Client: The target is a DUF2283 domain-containing protein from Methanomassiliicoccales: MDIVEGIVKKRLEALRSRGDGSSYEDDHMETECGTRGLIRITDRQGEVVGLEFIEPEDLWFDPDAVEEYAETLEDGISVTVIVPDEERLRAEATLREEVGREVKVLSYSEIGKLS

The starting antibody Fv is: VH: EVQLVQSGAEVKKPGESLKISCKGSGYTFTKYAIGWVRQMPGKGLEWMGIILPRYSYTRYSPSFQGQVTISADKSISTAYLQWSSLKASDTAMYYCARMKVTILSGRPDIWGQGTMVTVSS VL: DIQMTQSPSTLSASVGDRVTITCRASQSISNFLAWYQQRPGKAPKLLIYKSSTLHSGVPSRFSGSGSGTEFTLTISSLQPDDFATYYCQHMDFFRRPITFGQGTKVEIK

Co-folded model of the target and the binder:
Amino acid sequence: MDIVEGIVKKRLEALRSRGDGSSYEDDHMETECGTRGLIRITDRQGEVVGLEFIEPEDLWFDPDAVEEYAETLEDGISVTVIVPDEERLRAEATLREEVGREVKVLSYSEIGKLS
Amino acid sequence: EVQLVQSGAEVKKPGESLKISCKGSGYTFTKYAIGWVRQMPGKGLEWMGIILPRYSYTRYSPSFQGQVTISADKSISTAYLQWSSLKASDTAMYYCARMKVTILSGRPDIWGQGTMVTVSS
Amino acid sequence: DIQMTQSPSTLSASVGDRVTITCRASQSISNFLAWYQQRPGKAPKLLIYKSSTLHSGVPSRFSGSGSGTEFTLTISSLQPDDFATYYCQHMDFFRRPITFGQGTKVEIK
């Protein structure tokens, strides 16, 4: 099992435990760095309100990934970037600078945190 | 000028293989996905699938999964659509189209001129 | 998969007419819908995306509206260049294939 696939499953369990009427779907994208995990959050009205990116290794640093995070926020969709534990501090500092303070960063061990 | 230029028209027999191409220019090829669309004579548009050339990531429409292969060579900014064994029902116009990389915004904005593929026995 | 159904299939109109084309999705797609124009013998051309946003260079007589499952394309005053086939397309390919409506042909009356 790909580690990212396992992280996605555990994160979905945590998000669904909210019981807030949102729906959660997952997807994945294979890359040269491994499989990238994606979670889409849709509210009760059917509007997409959030995306969570579960990034393998240092893919969060890729300029195209950084641009995608920023464009998602510009569309009014919240962004959470989930990275390996060893990337946590560097990713948060870098993405807050490059994308903005609205981006949320979690590590793989933090996926139980819901805000 | 942003352009997608497709390979020329093809006349083939059933059972033959075929690989048609779509070359992008005037933009950074790896920043965009390339999608393929079929239009059978006198019919509407049918989505076949996409490739994100940077990652070689492909996603197919269910009716085309296993029927064609989508690929790209990013060193020459070219995407491909390939059949291992053509059928008469593959006779159609095939368009390539550029799309943004973001997974929520799948809209072709620049289209190739089309490649007519005729398969007859 | 999301089915997109357009109505009408064919529409006859005169220059200057107001034309409305409807697109229905089999399930909610929020505002993730695009409209295309295809003139005979030409590749399709993007008109509108995210239901109501005009693509760059598209004349203001084109407008789009709708959300959820029901969407419309309106041409406020039909021009000679507008006799073409129009397609809707859902833009959302998260876990699902992109699909087009079957098309609406706008013909001269």
């Amino acid at each position: 099992m790909d580690i990212v696939e396992g992280i996605v499953k555990k994160r979905l369990e945590a998000l669904r435990s909210r019981g807030d009427g949102s729906s959660y779907e997952d997807d994945h994208m294979e890359t040269e760095c491994g499989t990238r995990g994606l979670i889409r959050i849709t509210d009760r009205q059917g509007e997409v309100v959030g995306l969570e990116f579960i990034e393998p290794e240092d893919l969060w640093f890729d300029p195209d990934a950084v641009e995608e995070y920023a464009e998602t926020l510009e569309d009014g969709i919240s962004v959470t970037v989930i990275v390996p534990d060893e990337e946590r501090l560097r990713a948060e500092a870098t993405l807050r600078e490059e994308v903005g303070r609205e981006v949320k960063v979690l590590s793989y061990s933090e996926i139980g945190k819901l805000s | 000028e942003v352009q997608l230029v497709q390979s020329g028209a093809e006349v083939k027999k059933p059972g033959e293989s075929l690989k048609i191409s779509c070359k992008g220019s005037g933009y950074t090829f790896t920043k965009y996905a390339i999608g393929w669309v079929r239009q059978m004579p006198g019919k509407g548009l049918e989505w076949m699938g996409i490739i994100l050339p940077r990652y070689s990531y492909t996603r197919y429409s269910p009716s085309f999964q296993g029927q064609v292969t989508i690929s790209a060579d990013k060193s020459i900014s070219t995407a491909y659509l390939q059949w291992s064994s053509l059928k008469a029902s593959d006779t159609a116009m095939y368009y390539c189209a550029r799309m943004k990389v973001t997974i929520l915004s799948g809209r072709p904005d620049i289209w190739g001129q089309g490649t007519m593929v005729t398969v007859s026995s | 998969d999301i089915q997109m159904t357009q109505s009408p299939s064919t529409l006859s109109a005169s220059v200057g007419d107001r034309v409305t084309i409807t697109c229905r999705a089999s399930q909610s797609i929020s505002n993730f819908l695009a409209w295309y124009q295809q003139r005979p013998g030409k590749a399709p051309k993007l008109l509108i995306y995210k239901s109501s946003t005009l693509h760059s260079g598209v004349p203001s007589r084109f407008s789009g509206s709708g959300s959820g499952t029901e969407f419309t394309l309106t041409i406020s005053s039909l021009q000679p260049d507008d006799f073409a086939t129009y397609y809707c397309q859902h833009m959302d390919f998260f876990r699902r294939p992109i699909t087009f409506g079957q098309g609406t042909k706008v013909e001269i009356k």

Consultant: Every structure and outcome here is predicted, and none rests on a binding measurement.

Client: Numbering each chain sequentially, what does VH Y57F/T102R do?

Consultant: Y57, in CDR-H2, touches target M29 and hydrogen-bonds to the H28 backbone; T102, in CDR-H3, rests against target E68. This candidate is predicted to bind more tightly and becomes the working design. F57 keeps M29 but loses the hydrogen bond, while R102 forms salt bridges with target E67 and E71. Reaching that acidic helix with a polar group probably helps, though neither mutation is tested alone.

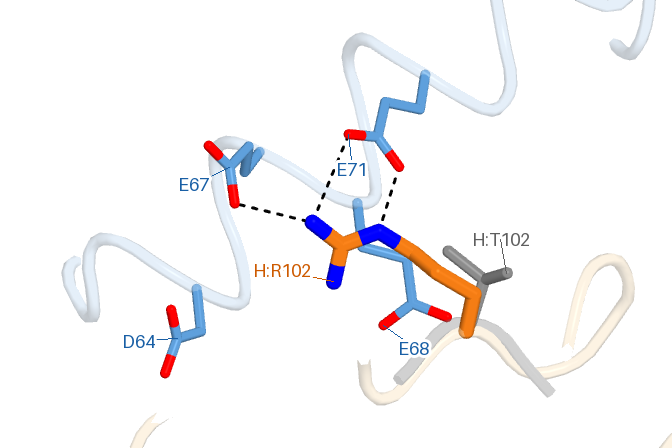
VH T102R by target E67, E68 and E71, with the old side chain gray, the new one orange and target residues blue. These views use one predicted model apiece and draw its polar contacts as dashes; the text follows the consensus of the predictions, so the two can differ.

Client: What about VH I103F with VL R95Y?

Consultant: I103, in CDR-H3, touches target L38 and makes a backbone hydrogen bond to E68. R95, in CDR-L3, pairs with target D26 and bonds through its backbone to D27. The pair is predicted to bind more weakly. F103 moves toward target R40, V48 and I77, Y95 keeps only the D27 bond, and VH R102 loses E67. The larger ring may pull CDR-H3 off the helix.

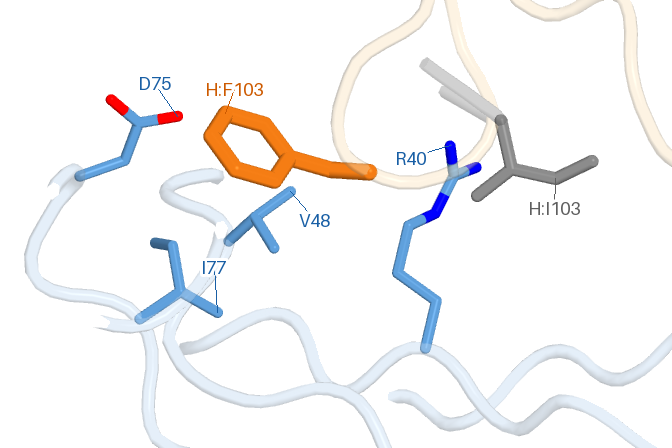
VH I103F near target R40, V48 and I77, with the old binder laid onto the new pose.

Client: And VH R59M with VL F32N?

Consultant: R59, in CDR-H2, forms a salt bridge with target D27 and bonds to the H28 backbone; F32, in CDR-L1, lies against target I77. This one is predicted to bind far more weakly. No reliable placement emerges, so I can only infer that losing a charge pair, a hydrophobic contact or both is costly.

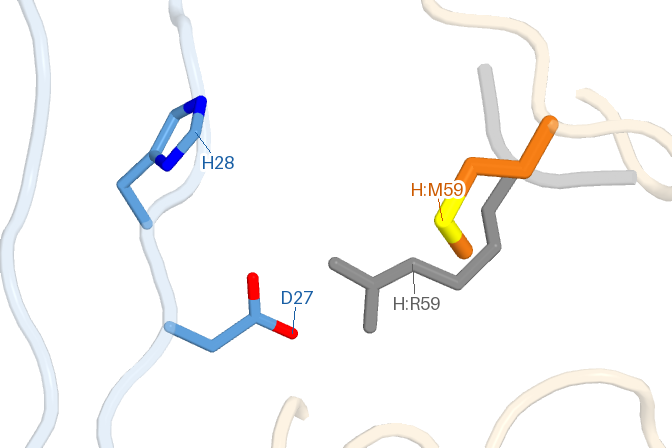
VH R59M beside target D27 and H28.

Client: How does VH R102N with VL R95N fare?

Consultant: R102 bridges target E67 and E71, while R95 engages D26 and D27. The candidate is predicted to bind more tightly, so it takes over as the working design. N102 touches E68 and hydrogen-bonds to E71, and N95 keeps the backbone bond to D27. VH R107 and VL K50 gain salt bridges to E71, and VL F94 reaches target L51. The shorter side chains may let their neighbors settle closer.

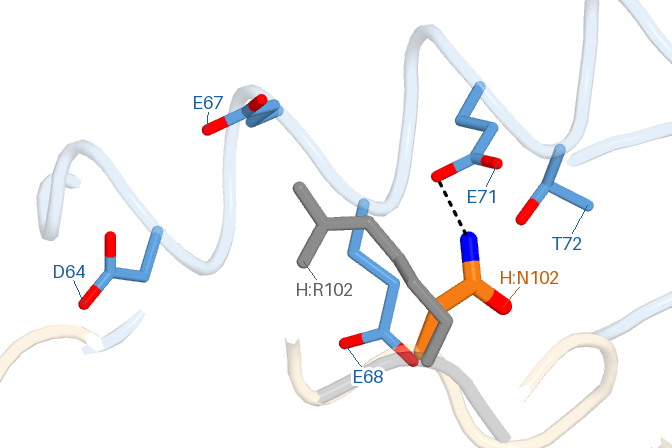
VH R102N near target E67, E68 and E71.

Client: What happens with VL S51A/M91D?

Consultant: Neither S51 in CDR-L2 nor M91 in CDR-L3 touches the target consistently. The result is predicted to bind more weakly. The replacements make no steady contact either, but VH K100, N102 and I103 lose their bonds to the acidic helix, suggesting an indirect effect on CDR-H3.

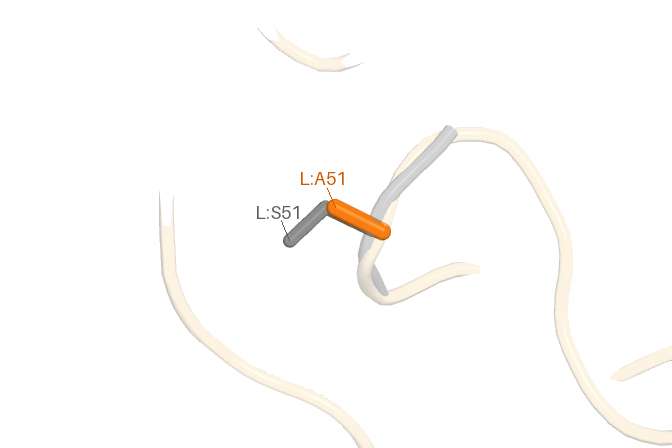
VL S51A, with the old binder laid onto the new pose and no target residue close enough to draw.

Client: And VH G106L with VL M91D?

Consultant: G106, in CDR-H3, has no lasting target contact, like M91. Again, the candidate is predicted to bind more weakly. Neither new residue engages the target, while VH I103 loses target E68 and VH R107 loses E71. M91D is common to both setbacks, so its charge may disturb loop support, but direct contacts offer no explanation.

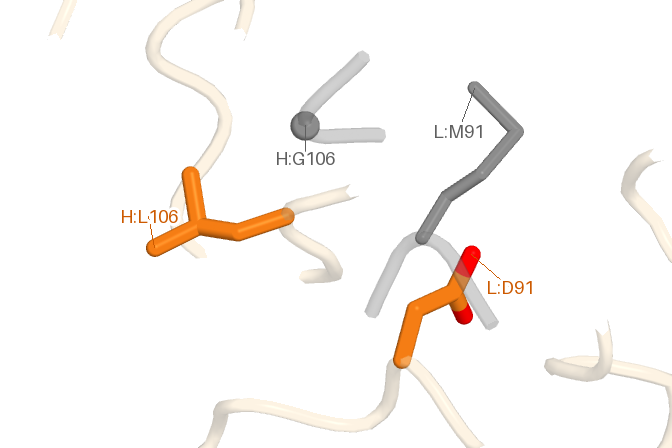
VH G106L and VL M91D, with no target residue close enough to draw.

Client: What of VH S105H with VL K50N?

Consultant: S105, in CDR-H3, only grazes target E71; K50, in CDR-L2, forms salt bridges with E71 and D75. Together the mutations give a design predicted to bind more weakly. Neither replacement holds a contact, and several CDR-H3 bonds to the helix disappear. Removing a positive charge from beside two acids is a plausible cause.

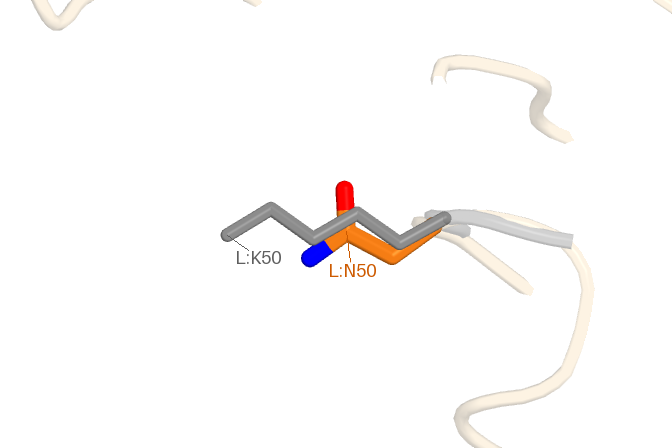
VL K50N, with the old binder laid onto the new pose and no target residue close enough to draw.

Client: Suppose we make VH F57G/R107Y?

Consultant: F57 covers target M29 and E30, and R107, in CDR-H3, pairs with E71. That version is predicted to bind much more weakly. Both positions lose contact. Glycine leaves the methionine without its ring and tyrosine cannot form a salt bridge, so either could contribute.

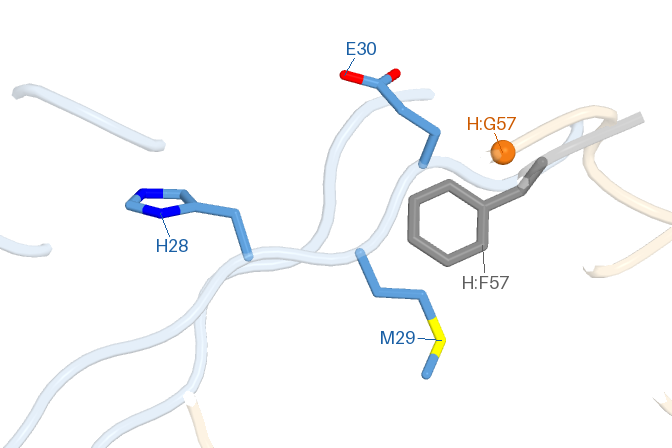
VH F57G beside target H28, M29 and E30.

Client: How about VH N102Y/S105F?

Consultant: N102 touches target E68 and bonds to E71, which S105 just brushes. With both changed, the Fv is predicted to bind more weakly. Y102 lies farther along the helix, against E71 and T72, and hydrogen-bonds to D75; F105 only skims target R40. VH L104 loses target L51, so the two rings may displace the loop.

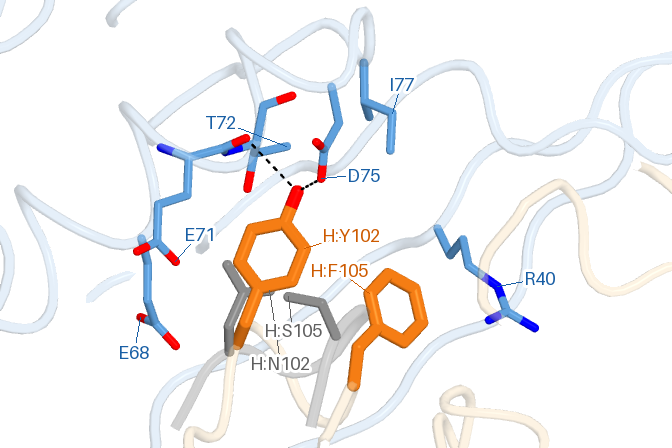
VH N102Y/S105F near target R40, E71, T72 and D75.

Client: And VH Y55F/S105R?

Consultant: Y55, in CDR-H2, sits against target T31 and E32, while S105 has only its faint E71 contact. The candidate is predicted to bind far more weakly. F55 touches M29 and T31. R105 gains a salt bridge to target D75, but VH R107 loses E71 and VH I103 loses E68. Position 105 may need to stay small, although the missing hydroxyl at 55 could also matter.

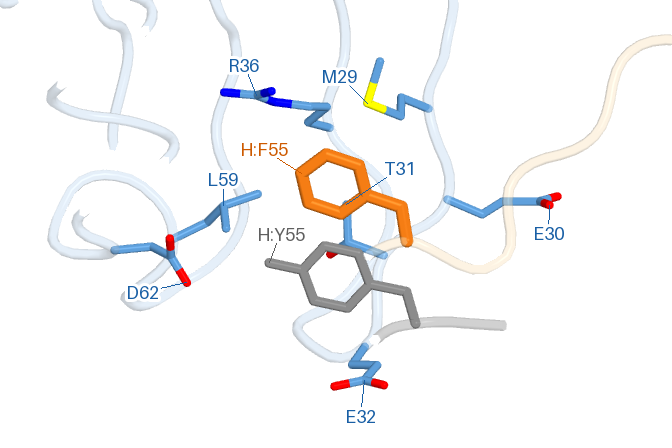
VH Y55F near target M29, T31 and E32.

Client: What does VL F32N/F94E do?

Consultant: F32 touches target D75 and I77. F94, in CDR-L3, nestles among target strand residues E25 to D27, L38 to R40 and L51. The resulting design is predicted to bind much more weakly. The pose shifts, N32 scarcely reaches E25, and E94 touches D27 with its charge close to D26. Repulsion and lost aromatic packing are the likely causes.

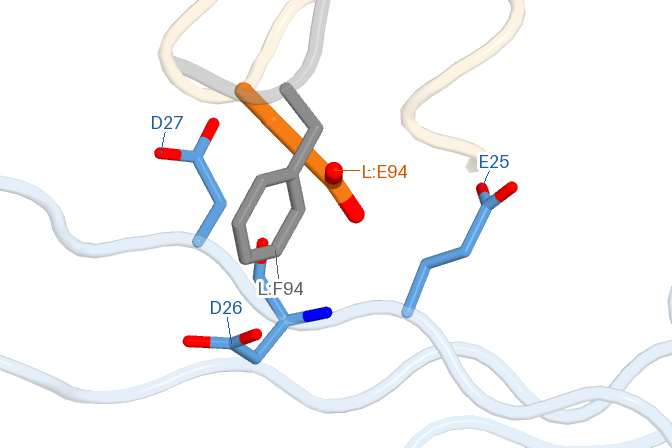
VL F94E near target E25, D26 and D27, with the old binder laid onto the new pose.

Client: And VL F94W/R96S?

Consultant: F94 occupies that strand site, and R96, also in CDR-L3, sits near the like charge of target R40. This combination is predicted to bind far more weakly. It has no dependable pose to interpret; tryptophan may simply be too large.

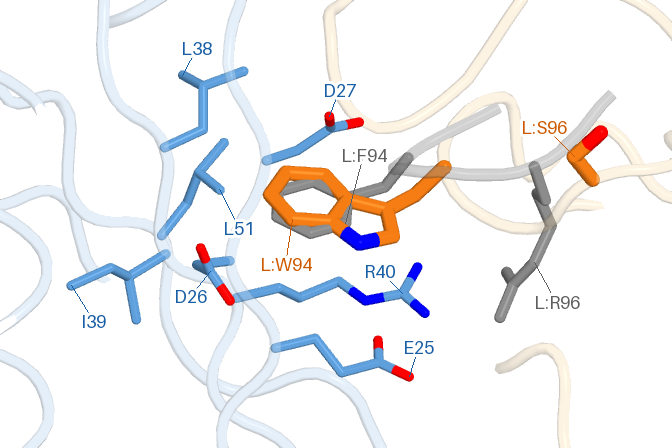
VL F94W/R96S near target D27, L38, R40 and L51.

Client: What about VL F94W/N95Y?

Consultant: F94 has the same contacts, and N95 holds target D27 through a backbone bond. This too is predicted to bind much more weakly. W94 relocates toward target H28, M29, R36 and F53, keeping L38 and bonding to E68, while Y95 trades D27 for M29. That supports a poor fit for tryptophan, without isolating it.

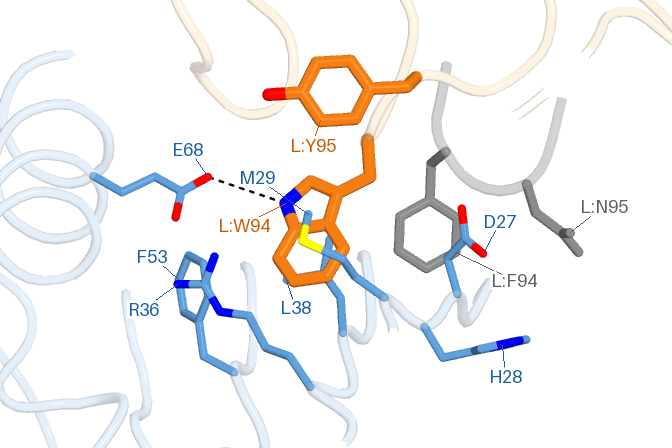
VL F94W/N95Y near target M29, R36, L38 and F53, with the old binder laid onto the new pose.

Client: And VH R54F/Y55W?

Consultant: R54, in CDR-H2, forms salt bridges with target D62 and D64, and Y55 touches T31 and E32. The candidate is predicted to bind far more weakly. F54 still meets both aspartates but cannot balance their charge. W55 spreads over M29, T31, L59 and D62, which apparently fails to compensate, and CDR-H3 loses bonds to the helix.

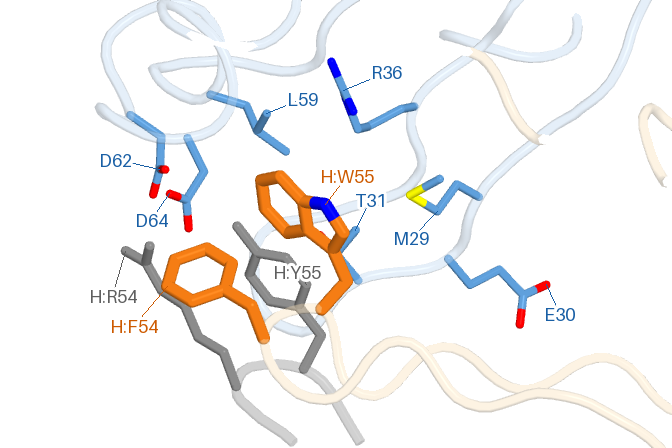
VH R54F/Y55W near target M29, T31, D62 and D64.

Client: Which design is best overall?

Consultant: The working design, carrying VH Y57F/T102N and VL R95N, is predicted to bind far more tightly than the start, with moderate confidence in its interface. Its sequence is: VH: EVQLVQSGAEVKKPGESLKISCKGSGYTFTKYAIGWVRQMPGKGLEWMGIILPRYSFTRYSPSFQGQVTISADKSISTAYLQWSSLKASDTAMYYCARMKVNILSGRPDIWGQGTMVTVSS VL: DIQMTQSPSTLSASVGDRVTITCRASQSISNFLAWYQQRPGKAPKLLIYKSSTLHSGVPSRFSGSGSGTEFTLTISSLQPDDFATYYCQHMDFFNRPITFGQGTKVEIK

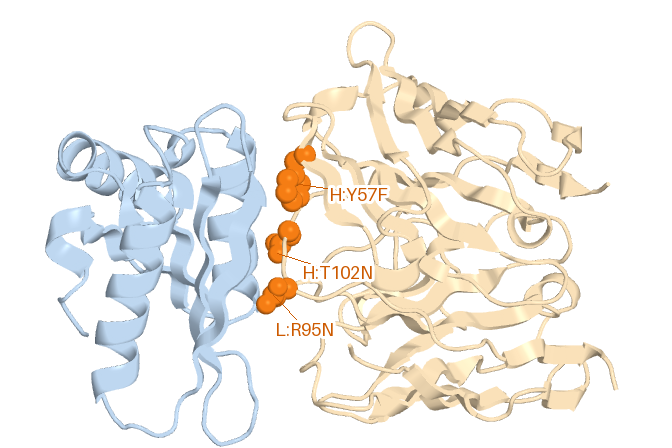
The whole final complex, with the target pale blue, the binder pale orange and side chains that differ from the start as orange spheres.

Client: What does this target want from a binder?

Consultant: The predictions favor positive charges facing its acids: VH R54 at D62 and D64, VH R59 at D27, VH K100 at E67, VH R107 at E71, and VL K50 at E71 and D75. They favor phenylalanine at VL 94 on the strands, VL 32 against I77 and VH 57 over M29, with compact, polar asparagine at VH 102 and VL 95.

They disfavor bulkier residues at VH 103, 105 and 106, acid at VL 91 or 94, and tryptophan at VL 94. Since the mutations come in pairs, each single-position preference remains an inference.